# Substitutions in a nanobody against a Toprim domain-containing protein

The target is a Toprim domain-containing protein from Bacillales.

Target sequence: MTVEKCIIVEGRSDMLKLAPIISEDVQIVCTNGTISEDALLELIEPYEECKLYTFFDADKSGERLRNLTKRIYSEAVHLLIPRTYIEVANVPSKVLAQRLREARFSVHKRYLV

Starting nanobody, numbered sequentially rather than by an antibody scheme: EVQLLESGGGLVQPGGSLRLSCAASGFTFSEYLMYWVRQAPGKGPEWVSTISSSGKVKYYADSVKGRFTISRDNSKNTLYLQMNSLRAEDTAVYYCAKVDGPDGNGDSDYRGQGTLVTVSS

Predicted starting complex, target first:
């Protein structure tokens, strides 16, 4: 199976929140907490031909992961959530769908008002 | 009314295989992401595997990766879980589940009655 886009998230709760919203074939990959540069490279290697996106939490851990990804993949696109929600998994699906659509993802119509 | 009916569970020896099925009705199956969750005796639910609405993108818990394969047949409204190299720790009731609508919280997801898998050493 070949996918053109890959979203990197922190954990499984984030992946499980985002996956139902997206209507195109997108690979979502979890860092699962603290990750080294080498581990991130290894995690993303199967998807290096994809357009890379990050969708990390609005906290210090998320900022560390964004900065790490920027050092390794300068072309990656960083999706952001409103700071009031702190974690991606806490963001209402409608808000996530709007952010995804603004970044040119296809999303299921039932998530759009 | 959403209905999910799991089948295919049973008693199997370690190293054995089982194929679980989930018959779905009451919704447009091909438009929804589906997943399997299991609950071992005395434990909380554990996510097992998720499959995209098209069936092309699949996710697995680390504990089952390489041994289990999720699939779906949208023409038959059926979700599957092929379980190979079964271990005693895979003993659980297995539920198929449908993700709720746009404002649902994971707690309101629909699931079936479950099918029991017992791996006996």

All structures and binding changes described here are computed, and none has been confirmed by measurement.

## p.Tyr59Leu

In mutant p.Tyr59Leu, predicted binding is greatly diminished relative to the starting design. The binder's Tyr59, in CDR2, rests against target Met15 and Ile28 and hydrogen-bonds to the backbone of target Val26 and Ile28. Leucine is hydrophobic but lacks both the ring and the hydroxyl, which probably explains why the mutant cannot be placed reliably on the target. The starting design remains the current lead.

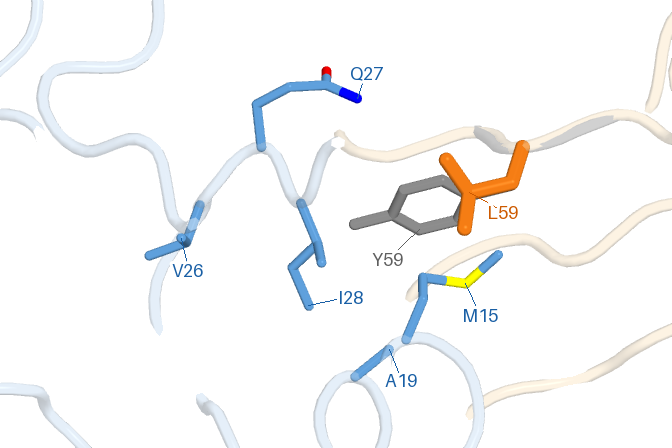
Close-up of p.Tyr59Leu laid onto the earlier design's pose, with the old side chain gray, the new one orange, and target Met15, Ala19, Val26, Gln27 and Ile28 blue. Here and below, any dashes link polar atoms that lie close in one sampled model; the description keeps to bonds found in a majority of the models.

## p.Pro102Ala

The substitution p.Pro102Ala leaves predicted binding essentially unchanged. Pro102, in the binder's CDR3, lies against target Tyr111 and uses its backbone to hydrogen-bond to target Ser93. Alanine keeps no consistent contact, so these interactions appear to contribute little. Proline is retained.

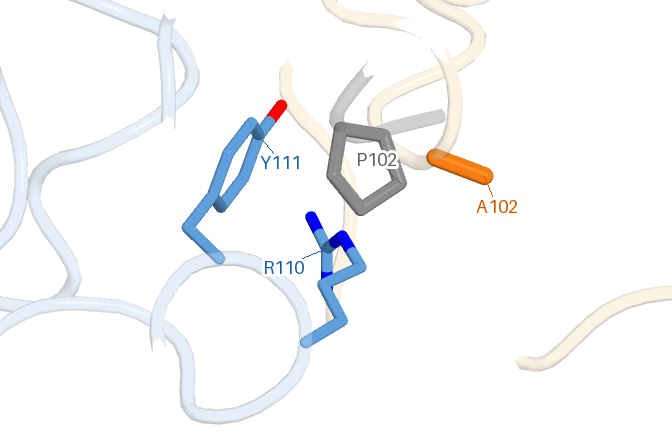
The p.Pro102Ala site with target Arg110 and Tyr111.

## p.Ser54Lys

The computed outcome of p.Ser54Lys is a large loss of binding. Ser54, in the binder's CDR2, hydrogen-bonds to target Asp25, whereas the lysine mutant has no dependable bound arrangement. A positive charge might seem a good partner for aspartate, but lysine is probably too long for a site that accommodates a small hydroxyl. Serine stays.

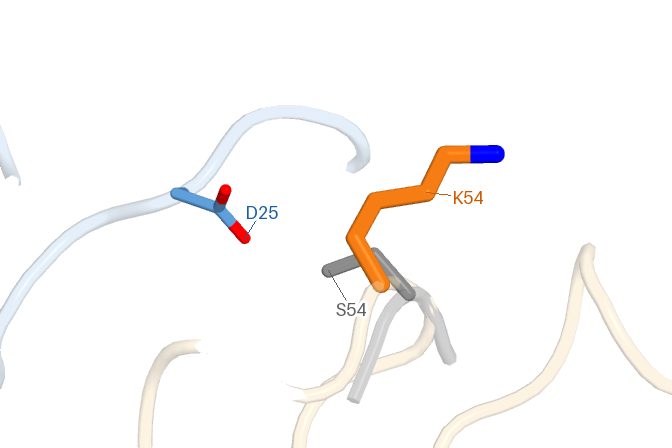
The p.Ser54Lys site with target Asp25.

## p.Ser53Asp

Taken alone, the p.Ser53Asp mutant is predicted to bind more tightly than the current lead. The binder's Ser53, in CDR2, only grazes target His108, while aspartate forms a hydrogen bond with it. The carboxylate reaches farther than a serine hydroxyl and is a good acceptor for histidine, a plausible source of the gain. The backbone bond from binder Pro102 to target Ser93 disappears, again suggesting that it is dispensable. This mutant becomes the current lead.

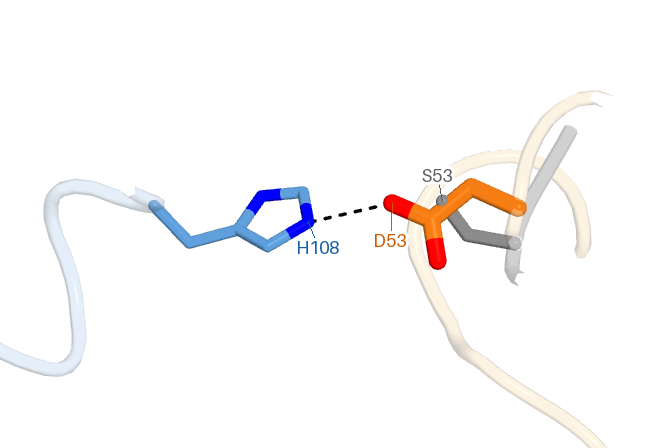
The p.Ser53Asp site with target His108.

## p.Pro102Glu

Judged against the current lead, which now carries Asp53, p.Pro102Glu confers no real change in modelled binding. Here the binder's proline sits against target Arg110 and Tyr111. Glutamate trades this packing for a hydrogen bond from its backbone to target Ser93, and its charge finds no salt-bridge partner. The exchange appears even and is not carried forward.

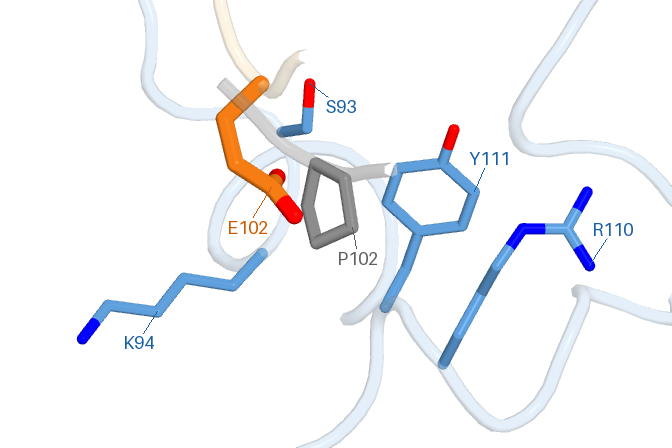
The p.Pro102Glu site with target Ser93, Lys94, Arg110 and Tyr111.

## p.Val57Ala

In mutant p.Val57Ala, computed binding is sharply diminished. The binder's Val57, in CDR2, fits against target Asp25 and Gln27, where a loop runs into a strand. With alanine, no trustworthy complex emerges. Valine's branched side chain probably fills space that a lone methyl group cannot, and the current lead keeps it.

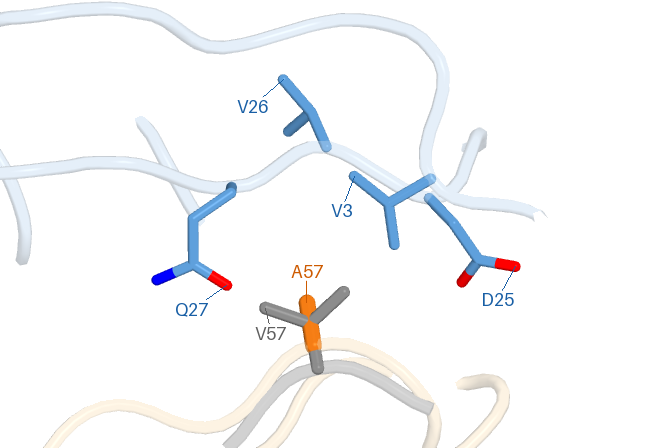
The p.Val57Ala site with target Val3, Asp25, Val26 and Gln27.

## p.Asp53Gly

The substitution p.Asp53Gly weakens predicted binding. It removes the binder's hydrogen bond to target His108, and glycine makes no lasting contact in its place. The result supports the inference that this bond is useful, although glycine may also loosen CDR2. Aspartate is retained.

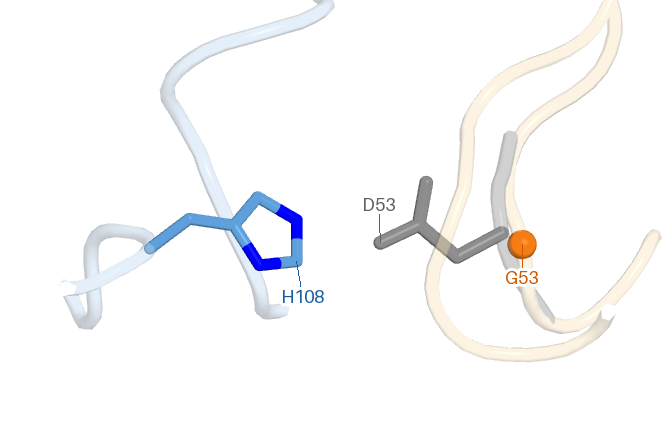
The p.Asp53Gly site with target His108.

## p.Leu33Asp

The predicted outcome of p.Leu33Asp is a severe loss of binding. Leu33, in the binder's CDR1, covers Ala19 and Pro20 on a target helix, while the mutant's position on the target is uncertain. These nonpolar side chains offer a carboxylate nothing to replace the water it would shed on burial, which is the likely difficulty. Leucine stays.

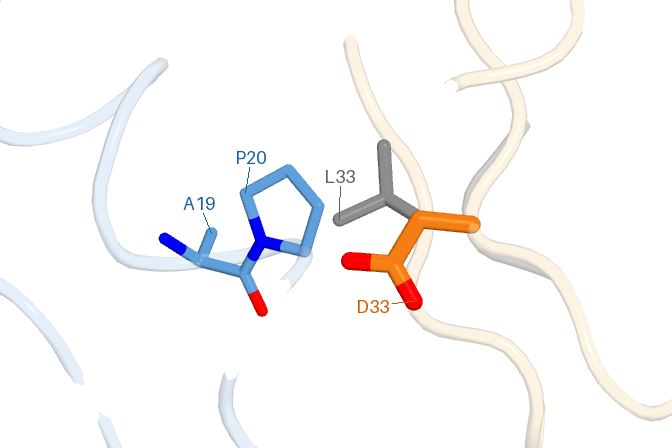
The p.Leu33Asp site with target Ala19 and Pro20.

## p.Lys56Tyr

The p.Lys56Tyr mutant is expected to bind far less tightly than the current lead. The binder's Lys56, in CDR2, lies along target Met1 and Asp25 and forms a salt bridge with the latter. Tyrosine replaces a flexible, positive side chain with a rigid, neutral ring, and no reliable binding mode is found. Lost charge pairing and poor fit could both contribute. Lysine is kept.

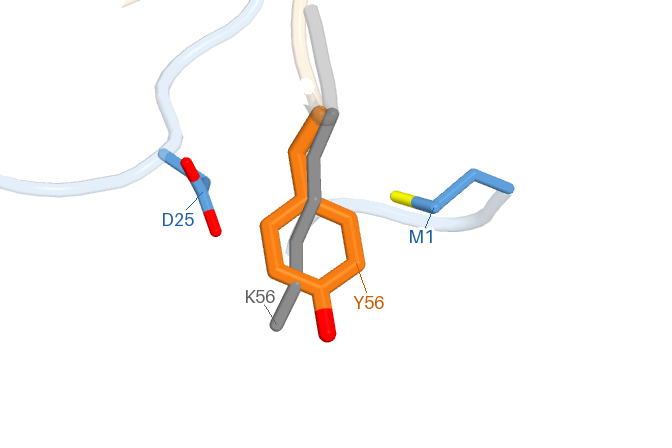
The p.Lys56Tyr mutant laid onto the earlier design's pose, with target Met1 and Asp25.

## p.Ser52Asn

Judged against the current lead, p.Ser52Asn confers greatly improved binding in the prediction. Ser52, in the binder's CDR2, scarcely reaches target Asp25, but asparagine hydrogen-bonds to it. The slightly longer amide apparently supplies a donor at a suitable distance, joining binder Ser54 and Lys56 around the same target residue. Binder Pro102 loses its packing against target Arg110, with no evident penalty. This mutant, carrying both Asn52 and Asp53, becomes the current lead.

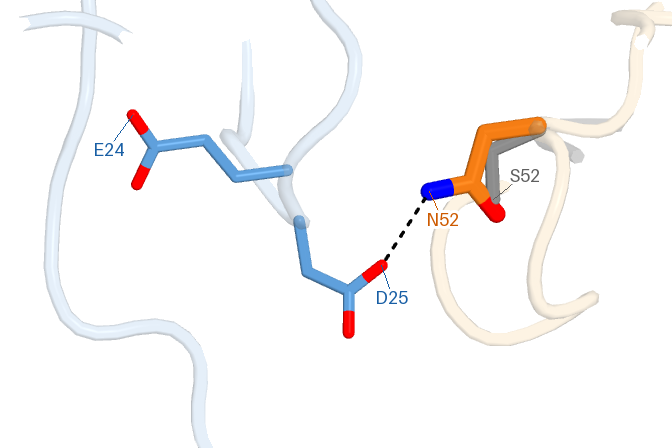
The p.Ser52Asn site with target Glu24 and Asp25.

## p.Tyr32Asp

In mutant p.Tyr32Asp, modelled binding is diminished. The binder's Tyr32, in CDR1, leans against target Arg110, and aspartate replaces this contact with a salt bridge. Elsewhere, binder Asp53 comes close to target Asp25, which is also negative. The new ion pair may not repay the lost aromatic packing and the added repulsion, though their separate costs are unknown. Tyrosine is retained.

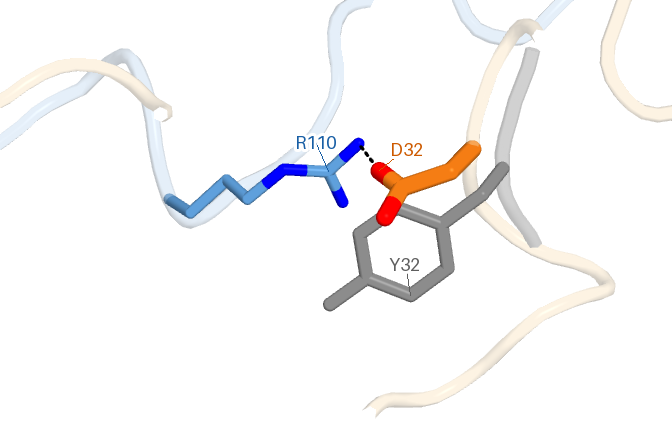
The p.Tyr32Asp site with target Arg110.

## p.Asp53Glu

The substitution p.Asp53Glu leaves computed binding about the same. The binder's glutamate preserves the hydrogen bond to target His108 and also lies against that residue. The extra contact brings no clear benefit, suggesting that an acceptor within reach of the histidine matters more than its exact length. The current lead keeps aspartate.

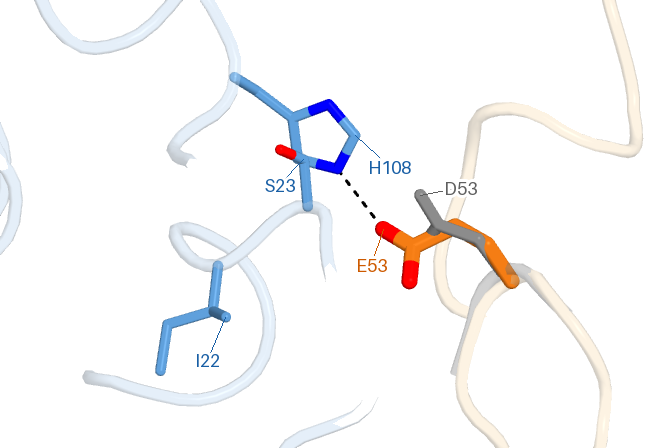
The p.Asp53Glu site with target Ile22, Ser23 and His108.

## p.Lys56Tyr

The outcome of p.Lys56Tyr, this time in a binder carrying Asn52, is again a large predicted loss of binding. In the current lead, lysine still contacts target Met1 and pairs with target Asp25, and again the mutant yields no convincing complex. The hydrogen bond from Asn52 apparently cannot stand in for what lysine provides, so lysine stays.

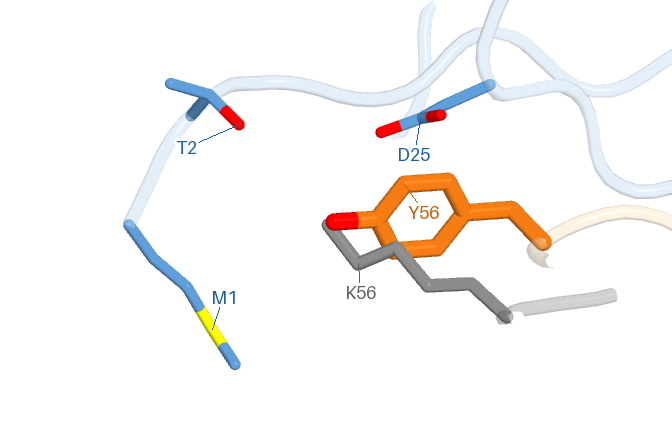
The p.Lys56Tyr site with target Met1, Thr2 and Asp25.

## p.Gly104Pro

Taken alone, the p.Gly104Pro mutant is predicted to bind about as tightly as the current lead. Neither residue at this position in the binder's CDR3 makes a persistent target contact. Proline restricts the backbone far more than glycine, yet the loop seems to tolerate it. The substitution is not adopted.

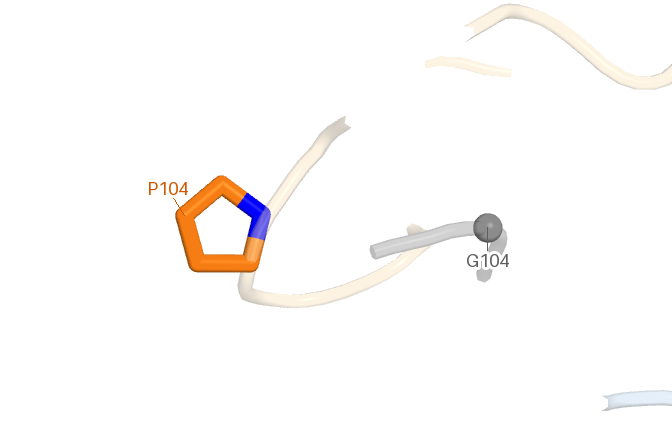
The p.Gly104Pro site, with the old binder laid onto the new pose and no target residue close enough to draw.

## p.Thr50Trp

Judged against the current lead, p.Thr50Trp confers much weaker modelled binding. Thr50, in the binder's CDR2, only brushes target Leu16, whereas tryptophan presses against both Met15 and Leu16 on that helix. Its neighbors, however, lose packing: binder Trp47 with target Met15, binder Val57 with target Gln27, and binder Tyr59 with target Ile28. The bulky indole probably acts as a wedge, gaining its own contacts at the expense of those around it. Threonine is retained.

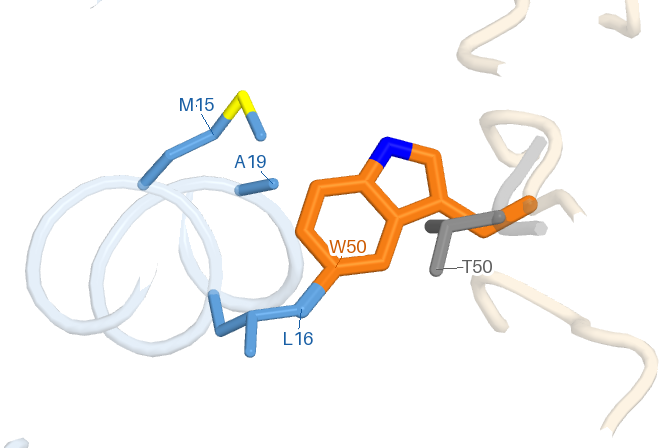
The p.Thr50Trp site with target Met15, Leu16 and Ala19.

## p.Val57Asn

In mutant p.Val57Asn, predicted binding is reduced. The current lead's Val57 nestles against target Asp25, Val26 and Gln27. Asparagine instead hydrogen-bonds to Gln27 and the backbone of Val26. Binder Tyr59 also gains a bond to that backbone, while binder Asp103 loses its bond to the backbone of target Ser93. The new bonds may do little more than replace bonds to water. Together with the alanine mutant, this suggests that the site favors nonpolar bulk, and valine stays.

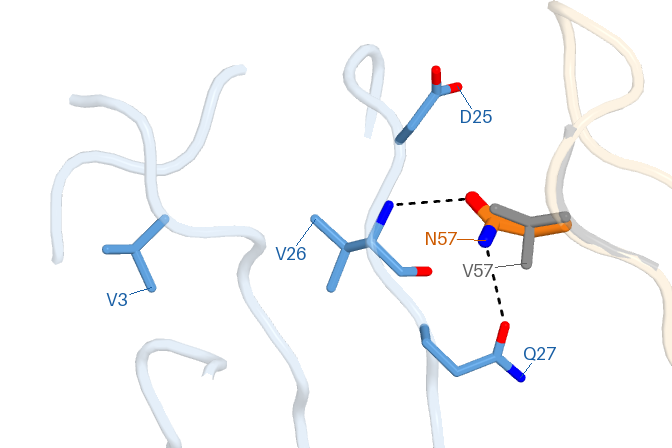
The p.Val57Asn site with target Val3, Asp25, Val26 and Gln27.

## p.Gly104Ala

The substitution p.Gly104Ala leaves expected binding effectively unchanged. Like glycine, alanine has no stable contact with the target. This agrees with the proline mutant and suggests that binder position 104 lies outside the working interface. Glycine is kept.

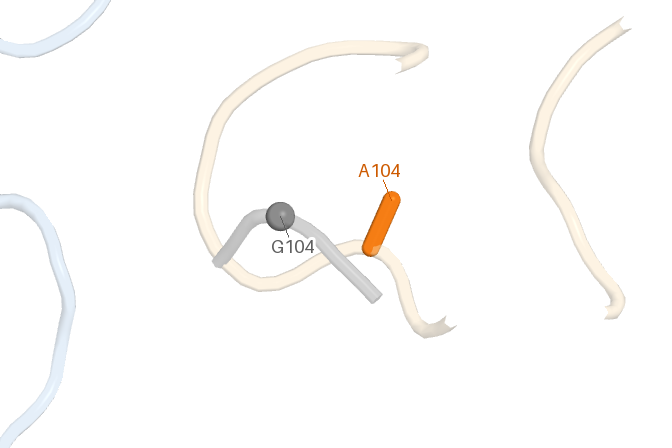
The p.Gly104Ala site, with no target residue near enough to draw.

## p.Asn52Arg

The computed outcome of p.Asn52Arg is a loss of binding. In place of asparagine's hydrogen bond to target Asp25, arginine forms a salt bridge with it and hydrogen-bonds to the backbone of target Ala19, Ile22 and Glu24. Binder Tyr59 also gains a bond to the backbone of target Val26.

The likely cost lies nearby. Binder Lys56 loses both its packing and its salt bridge with target Asp25, while binder Asp53 gives up its bond to target His108 and approaches the like-charged Asp25. Arginine seems to displace a network worth more than the contacts it adds. Asparagine is retained.

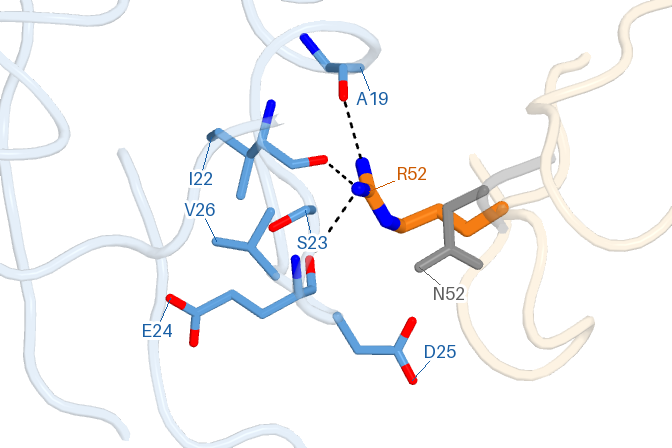
The p.Asn52Arg site with target Ala19, Ile22, Ser23, Glu24, Asp25 and Val26.

## p.Pro102Thr

Taken alone, the p.Pro102Thr mutant is expected to bind about as tightly as the current lead. The binder's proline now only skims target Ser93, Lys94 and Tyr111, and threonine makes similarly faint contact with target Ser93, Arg110 and Tyr111. Binder Asp103 loses its bond to the backbone of target Ser93 without apparent cost. The substitution is not carried forward.

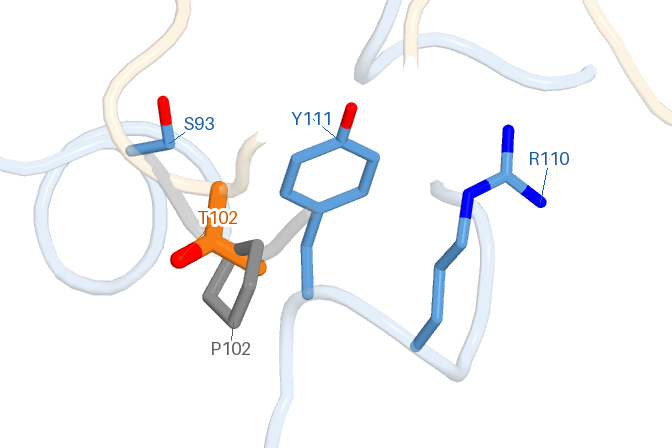
The p.Pro102Thr site with target Ser93, Arg110 and Tyr111.

## The final design and what the target favors

The best-ranked design carries p.Ser52Asn and p.Ser53Asp. It is predicted to bind far better than the starting nanobody, and its interface is modelled with confidence.

Final sequence: EVQLLESGGGLVQPGGSLRLSCAASGFTFSEYLMYWVRQAPGKGPEWVSTINDSGKVKYYADSVKGRFTISRDNSKNTLYLQMNSLRAEDTAVYYCAKVDGPDGNGDSDYRGQGTLVTVSS

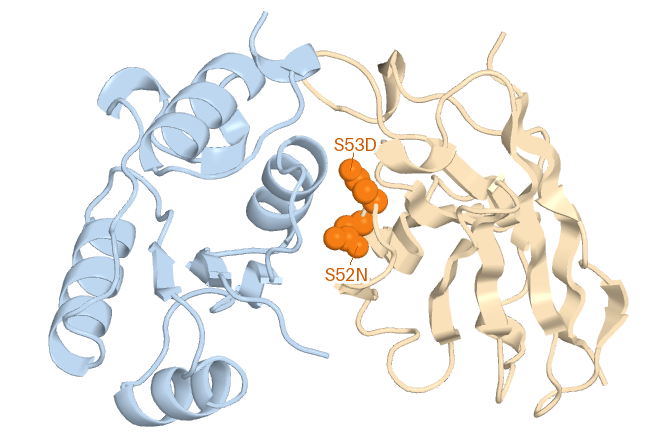
The whole final complex, with the target pale blue, the binder pale orange, and the side chains changed by p.Ser52Asn and p.Ser53Asp as orange spheres.

The predictions favor a binder whose CDR2 surrounds target Asp25 with partners of suitable length: an amide at position 52, a small hydroxyl at 54 and a positive lysine at 56. Beside them, position 53 benefits from a carboxylate that reaches target His108, with aspartate and glutamate serving about equally well.

Around this polar center, the predictions favor close packing. Binder Val57 supplies branched, nonpolar bulk against target residues 25 to 27, and binder Tyr59 combines an aromatic ring with hydrogen bonding to the target backbone. In CDR1, hydrophobic Leu33 suits target Ala19 and Pro20, and aromatic Tyr32 suits target Arg110 better than aspartate does. The binder's framework Trp47 and CDR3 Val99 also lie against the target, but their importance is untested. Binder positions 102 and 104 tolerate every substitution tried, without gain.

The changes to avoid, according to the predictions, are a large ring at binder position 50 or 56, a long positive side chain at 52 or 54, an acid at 32 or 33, glycine at 53, a smaller or polar residue at 57, and loss of the tyrosine at 59. The favored substitutions are modest extensions that turn a glancing contact into a hydrogen bond while leaving the neighboring CDR2 interactions largely in place.